Designing a minibinder against a Pseudomonas aldehyde-activating protein

The surface covered by the binder consisted of helical stretches of the target and the loop between them, a largely nonpolar patch that also carried arginines. The target was an aldehyde-activating protein from Pseudomonas, or possibly one domain of it, and the binder was a helical protein of 93 residues.

Target sequence: MSDFVTQKSVKARKQHDCSECKGFIPTGERYMLISGASEGQGFSFKRCGACHHAFVWLDMTLRLGPYGMPPDEGIEFGALRAELAEYACESRFTDPEPLKHLHGMAERYTAAQNTKEAQ

Starting binder sequence: DIIEEAREILRNFQLFLKAQETFNPDRGDKREQYEEYKELARRMFDRLRRRARNPEEIARLDRLEREFLGALEKNERNGFAAVEREFEELVRQ

Predicted structure:
Amino acid sequence: MSDFVTQKSVKARKQHDCSECKGFIPTGERYMLISGASEGQGFSFKRCGACHHAFVWLDMTLRLGPYGMPPDEGIEFGALRAELAEYACESRFTDPEPLKHLHGMAERYTAAQNTKEAQ
Amino acid sequence: DIIEEAREILRNFQLFLKAQETFNPDRGDKREQYEEYKELARRMFDRLRRRARNPEEIARLDRLEREFLGALEKNERNGFAAVEREFEELVRQ
Repeated sequence: MSDFVTQKSVKARKQHDCSECKGFIPTGERYMLISGASEGQGFSFKRCGACHHAFVWLDMTLRLGPYGMPPDEGIEFGALRAELAEYACESRFTDPEPLKHLHGMAERYTAAQNTKEAQ
Repeated sequence: DIIEEAREILRNFQLFLKAQETFNPDRGDKREQYEEYKELARRMFDRLRRRARNPEEIARLDRLEREFLGALEKNERNGFAAVEREFEELVRQ
């Protein structure tokens, strides 16, 4: 049984949906493509640039901060919003950074939903 | 200034509430979640009051807390859009 994950920055050849915020990744924009296999199942996951920035920030913050996330643990793919929300609550809303990221995710989500509903 | 610190934290809390409703619009059974939000707010104001310098600051914090808890209850019942302006006024004061 082999598990693996590869991550690479790629340029979008068509419009995609970000797997974290569900906002659009327009044609020509770079995004993080995460793909691999886990427990015998292949998966593919796309993270827009803004969500990738938020992911890297939160991952680093959880590892290096007082909360002490172990080096062999990480934020699960698709869990970015929930993990940002949890950190915001644990820091008692005194750190504006997770709120900046959550707000950006919500704005991108809303914009994509409005576009889909207008079609 | 402890009042401005309170306002900054409430701005962050407001953004959090907006994001949560955006991603989780089902409000039919969120009582436990909103009780947790209210308890978080009460603890936040308790910590701020311990740092207040005079009775005037304590009174202002008490008023902010009462108004914010009231806005949270309206948010639970009616959704964020119905109380967004009320939240904005609280953090502006």

All structures and outcomes here were computed, and no affinity was measured. At the start, the binder's first helix ran along the target from Phe93 and Thr94 to Tyr109, while its second helix lay near target Arg92 and Phe93. Each variant carried mutations in the binder and was compared with the incumbent, the best design up to that point.

1. F23Q and L40N replaced a phenylalanine that rested against target Arg81, Met105, Ala106 and Tyr109, and a leucine that touched target Phe93. The predicted effect was strongly unfavorable for binding. No reliable complex emerged. Polar amides probably covered these surfaces poorly, though the two mutations could not be judged separately.

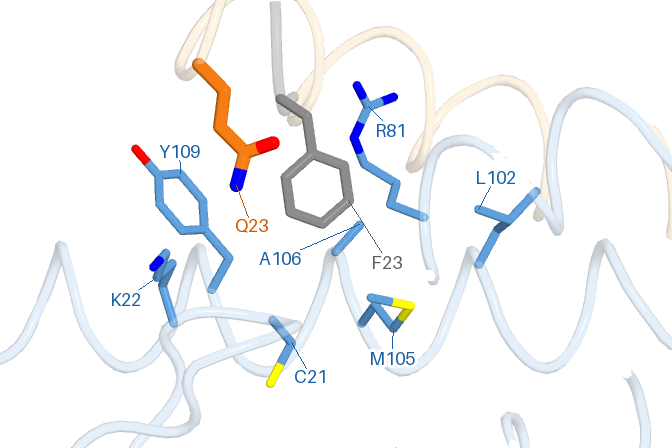
F23Q near target Arg81, Met105, Ala106 and Tyr109, with the old side chain in gray, the new one in orange and target residues in blue. Throughout, dashed lines are the polar contacts of just the one model drawn; the text follows the consensus of the predictions, so the two can differ.

2. E86D shortened a glutamate in the binder's fourth helix that had no lasting contact with the target. Introduced into the incumbent, it produced a loss in predicted binding. The aspartate made no lasting contact either, so the interface offered no explanation, although aspartate generally suits helices less well.

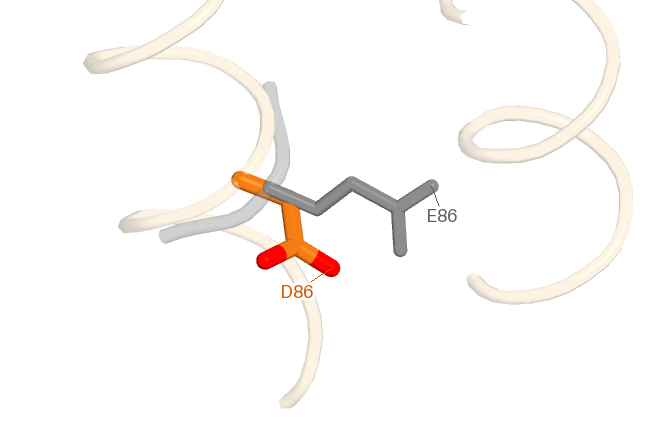
E86D, with no target residue near enough to be drawn.

3. L15V, F16Y and R47K altered a leucine on target Leu99, a phenylalanine on target Ala85, Cys89 and Phe93, and an arginine beside target Arg92. This variant was predicted to bind much more loosely. Its placement was uncertain. Valine's shorter reach or a hydroxyl in a nonpolar site could have been responsible.

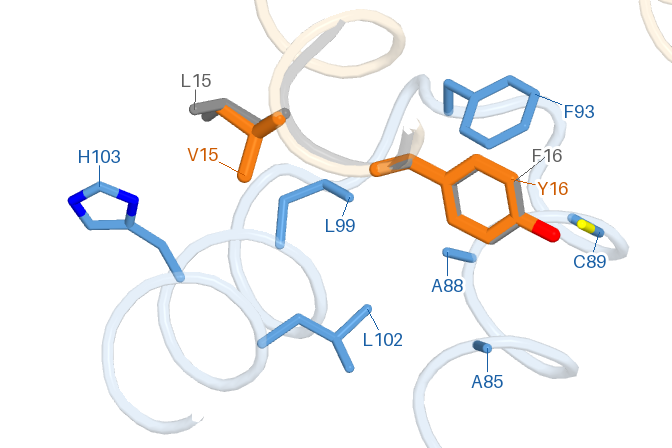
F16Y and L15V near target Ala85, Cys89, Phe93 and Leu99.

4. I9S, F13L and Q20N shrank side chains that touched target Thr94, touched target Phe93, and grazed target Arg81 and Ala85, respectively. With these mutations, the complex was expected to form far less readily. The model settled on no dependable arrangement, perhaps because too much surface had been removed along the first helix.

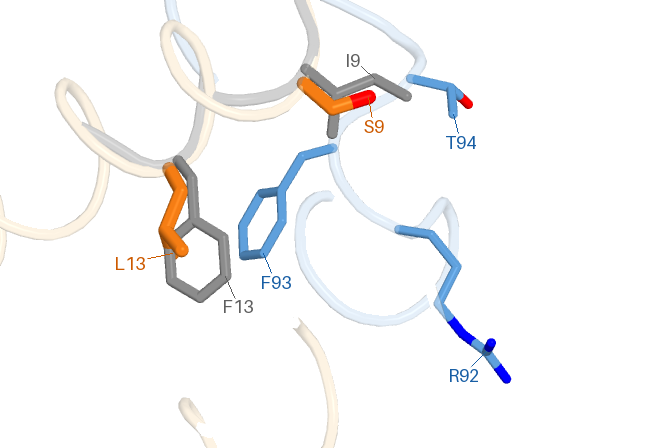
I9S and F13L near target Arg92, Phe93 and Thr94, with the variant laid onto the earlier design's pose.

5. L40K and R47W changed the leucine on target Phe93 and the arginine that lay against the like-charged target Arg92. Essentially, the pair pushed predicted binding nowhere, and the incumbent stayed. Binder Lys40 now touched target Cys89, and binder Trp47 lay on target Arg92 and Thr94. Removing one positive charge while adding another nearby may have balanced out.

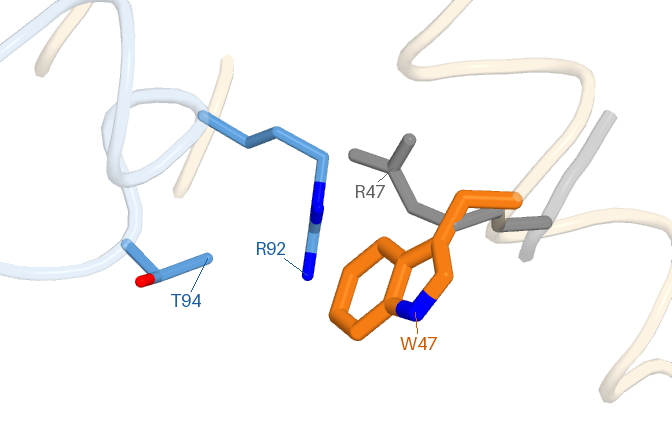
R47W beside target Arg92 and Thr94.

6. F13Y and F16I replaced two rings that both touched target Phe93, the latter also reaching target Ala85 and Cys89. The computed effect was highly unfavorable for binding. The binder could not be placed with confidence. An added hydroxyl or isoleucine's branch near the backbone may have fitted badly around the target's ring.

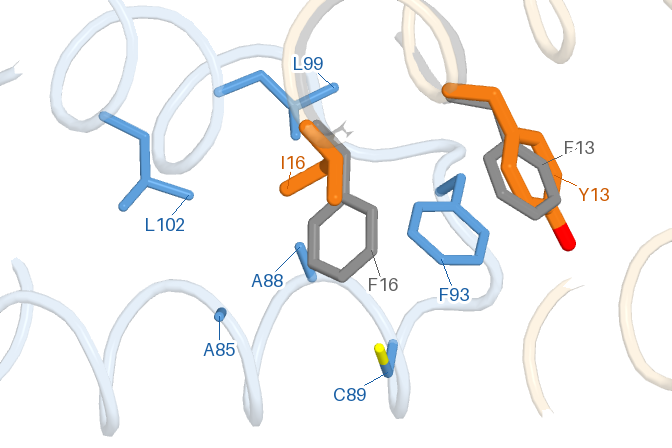
F16I and F13Y near target Ala85, Cys89, Phe93 and Leu99.

7. N12D, F16W and L40K changed three neighbors of target Phe93. Binder Asn12 had hydrogen-bonded to that residue's backbone and also touched target Pro96 and Leu99. Together, the mutations produced a large loss in predicted binding. No credible pose remained. Since L40K had been tolerated in variant 5, suspicion fell on the new acid and the bulky tryptophan.

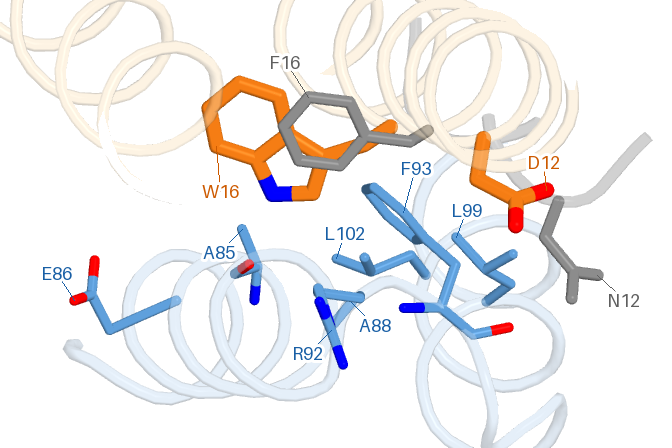
F16W and N12D near target Ala85, Arg92, Phe93 and Leu99.

8. F16Y and F23H put more polar rings in place of the phenylalanines facing target Phe93 and Tyr109, respectively. The modelled binder held the target far more loosely. Its position was unresolved, and a plausible reason was the cost of burying polar atoms at either site.

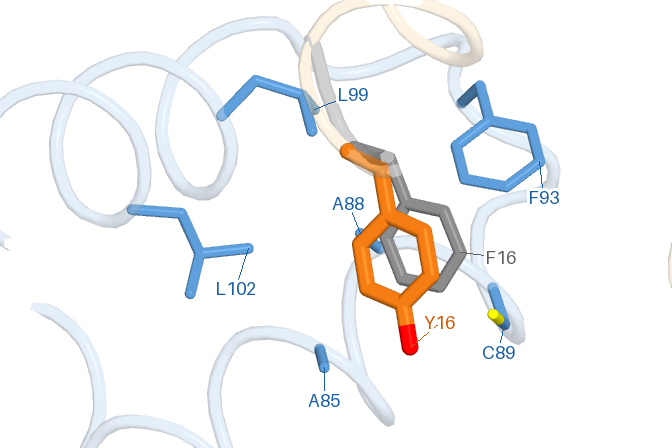
F16Y near target Ala85, Cys89 and Phe93, with the variant laid onto the earlier design's pose.

9. N12H and R47Y placed rings where the asparagine had bonded to the backbone of target Phe93 and the arginine had met target Arg92. The complex was predicted to form much less readily. No trustworthy structure resulted. Position 47 had already accepted a large ring, so histidine at position 12 seemed the likelier cause.

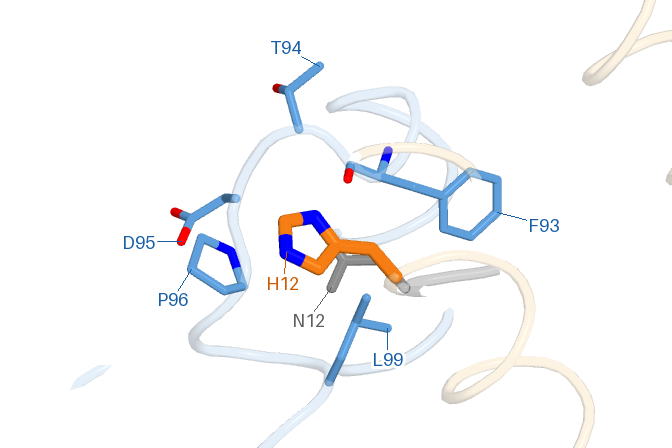
N12H near target Phe93, Pro96 and Leu99.

10. R43E reversed the charge of a second-helix residue that had no persistent target contact. It pushed predicted binding sharply upward, and the variant became the incumbent. Binder Glu43 lay against target Arg92 and formed a salt bridge with it, while binder Leu40 also gained contact with that arginine. Because this mutation came alone, the gain belonged to it, most likely through attraction between opposite charges.

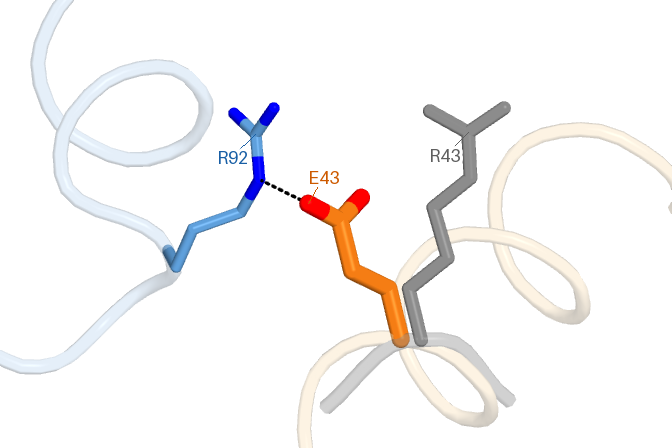
R43E beside target Arg92.

11. F16L and M44I replaced the ring on target Ala85, Cys89 and Phe93, and a methionine on target Phe93. The predicted effect was favorable for binding, and both were carried forward. Binder Leu16 kept target Ala85 and Phe93 but lost Cys89, while binder Ile44 touched target Arg92. These nonpolar side chains may have fitted the loop better, but neither could be credited alone.

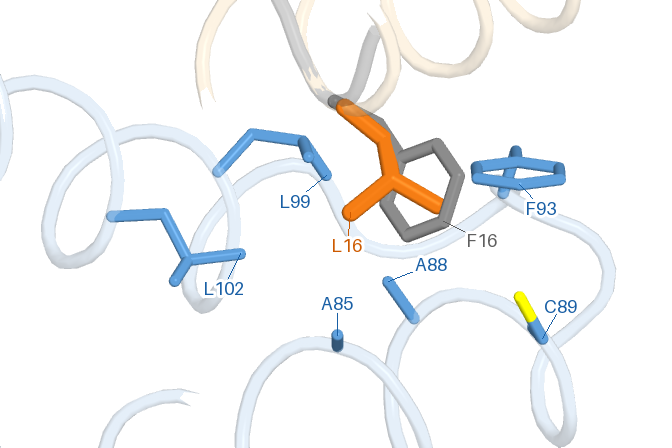
F16L near target Ala85, Cys89 and Phe93.

12. N12T and R47E changed the asparagine bonded to the backbone of target Phe93 and the arginine near target Arg92. Introduced into the incumbent, they produced a steep loss in computed binding. The model found no convincing complex. An acid near the target's arginine looked chemically reasonable, which pointed tentatively to the loss of the asparagine.

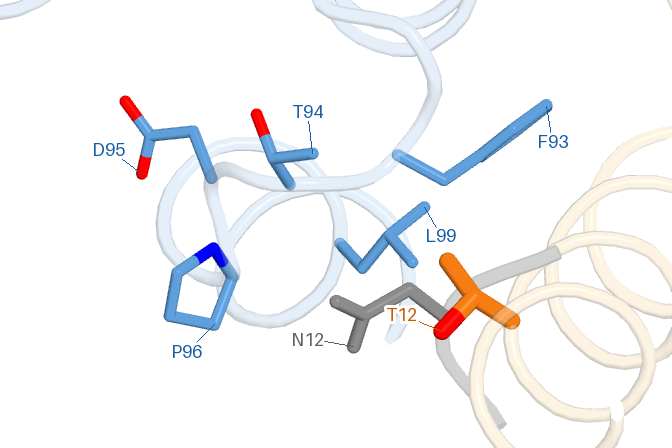
N12T near target Phe93, Pro96 and Leu99.

13. R47G removed the positive side chain near target Arg92, and V91I enlarged a fourth-helix residue with no regular target contact. The variant was predicted to bind about as tightly as the incumbent, which was retained. Neither new residue engaged the target, suggesting that binder Arg47 contributed little on balance.

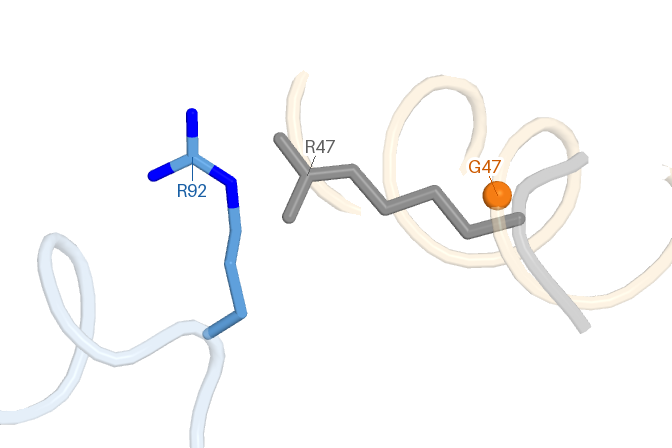
R47G near target Arg92.

14. I9F, L16I and L40I reshaped side chains touching, in turn, target Thr94, target Ala85 and Phe93, and target Cys89, Arg92 and Phe93. The complex was expected to form far less readily. No pose was well supported. All three positions had stayed nonpolar, so shape was the probable difficulty.

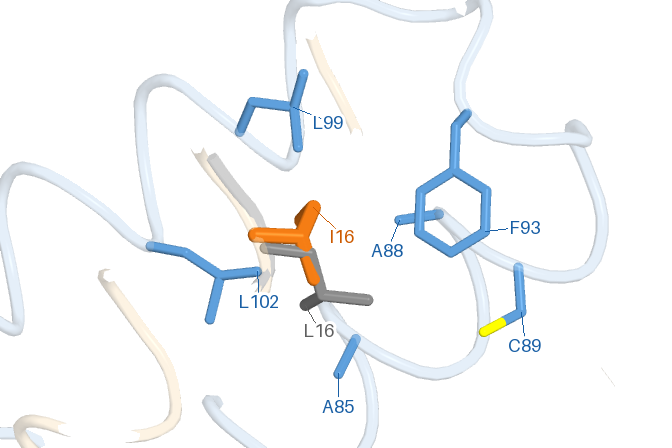
L16I near target Ala85, Cys89 and Phe93.

15. N24Q lengthened a binder loop residue that skimmed target Arg81, and L40I altered the leucine on target Cys89, Arg92 and Phe93. The pair moved predicted binding essentially nowhere and was not kept. Binder Gln24 settled against target Arg81, and binder Ile40 preserved the leucine's partners. This tolerance suggested that variant 14 had suffered mainly at position 9 or 16.

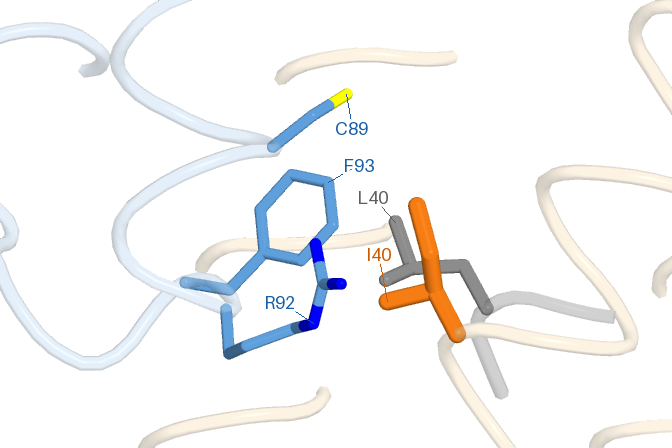
L40I beside target Cys89, Arg92 and Phe93.

16. E4R and E8S replaced glutamates with no sustained target contact, and A19V enlarged an alanine that only brushed target Leu102. The computed effect was favorable for binding, and all three entered the incumbent. Binder Val19 nestled against target Leu102 and Ala106, and binder Ile44 gained target Phe93, while positions 4 and 8 still made no steady contact. Filling a nonpolar gap was an attractive explanation, but the valine was never tested alone.

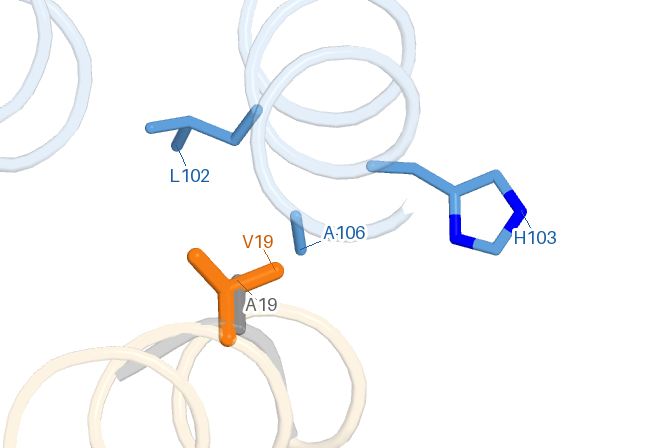
A19V near target Leu102, His103 and Ala106.

17. N12D and L16V changed the hydrogen-bonding asparagine and the leucine on target Ala85 and Phe93. They produced a large loss in predicted binding. Binder Asp12 lost the backbone bond and target Pro96, and binder Val16 no longer reached target Ala85. Binder Ile9 left target Thr94, and binder Val19 and Thr22 left target Ala106, suggesting that the helix had shifted.

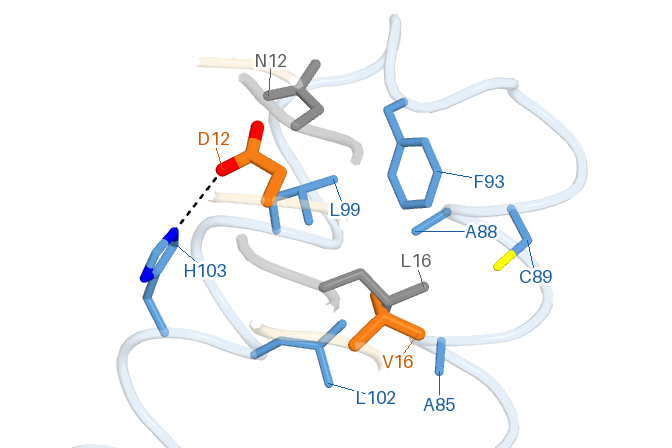
L16V and N12D near target Ala85, Phe93 and Leu99.

18. N12K, F13M and I44L replaced three residues touching target Phe93, the last also touching target Arg92. The variant was predicted to bind much more loosely. Binder Lys12 kept the backbone hydrogen bond but lost target Pro96, and binder Met13 still touched target Phe93. Binder Leu44 and Ile9 both lost that ring, and Ile9 also lost target Thr94. The bond apparently could not compensate for poorer packing around the loop.

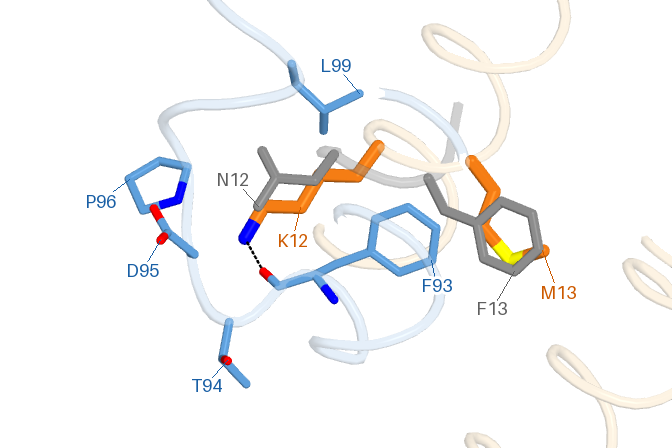
N12K and F13M near target Phe93, Thr94, Pro96 and Leu99.

19. N12L and F23V replaced the asparagine bonded to the target loop and the ring on target Arg81, Met105, Ala106 and Tyr109. The complex was expected to form far less readily. Binder Leu12 kept the packing partners but lacked the hydrogen bond, and binder Val23 lost target Met105. Binder Ile9 and Thr22 also lost target Thr94 and Ala106, respectively, so the helix had probably loosened at both ends.

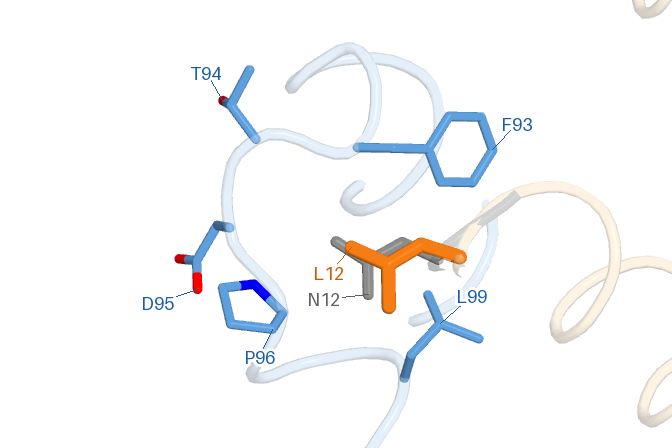
N12L near target Phe93, Pro96 and Leu99.

The best design overall was variant 16, which carried E4R, E8S, F16L, A19V, R43E and M44I. Its predicted binding was far better than that of the starting design, and its interface was modelled with confidence.

Final binder sequence: DIIREARSILRNFQLLLKVQETFNPDRGDKREQYEEYKELAREIFDRLRRRARNPEEIARLDRLEREFLGALEKNERNGFAAVEREFEELVRQ

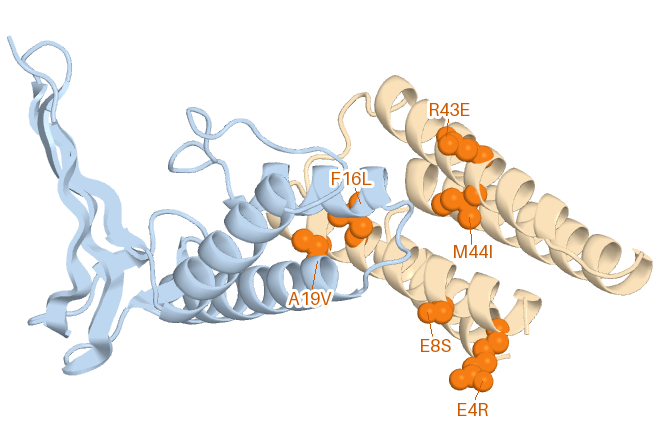
The whole final complex, with the target in pale blue, the binder in pale orange and the side chains that differ from the start as orange spheres.

The predictions favored a binder that surrounded target Phe93 with nonpolar side chains, here Ile9, Phe13, Leu16, Leu40 and Ile44, and offered an acid at position 43 to target Arg92. That acid was the only gain traced to a single mutation. Further along the first helix, the favored design placed Leu15 on target Leu99, Val19 on target Leu102 and Ala106, and Thr22 and the large ring of Phe23 against target Tyr109, with Gln20 hydrogen-bonded to target Arg81. Binder Asn12 supplied a compact amide that bonded to the loop's backbone while fitting against target Pro96 and Leu99.

The predictions disfavored every variant that replaced binder Asn12, Phe13 or Phe23, or put tyrosine, tryptophan, isoleucine or valine at position 16, although each of these carried other mutations too. Positions 40 and 47 appeared more forgiving. The modelled preference was thus for closely fitting nonpolar side chains and a negative charge facing target Arg92, with extra polar groups and ill-fitting shapes kept away from target Phe93.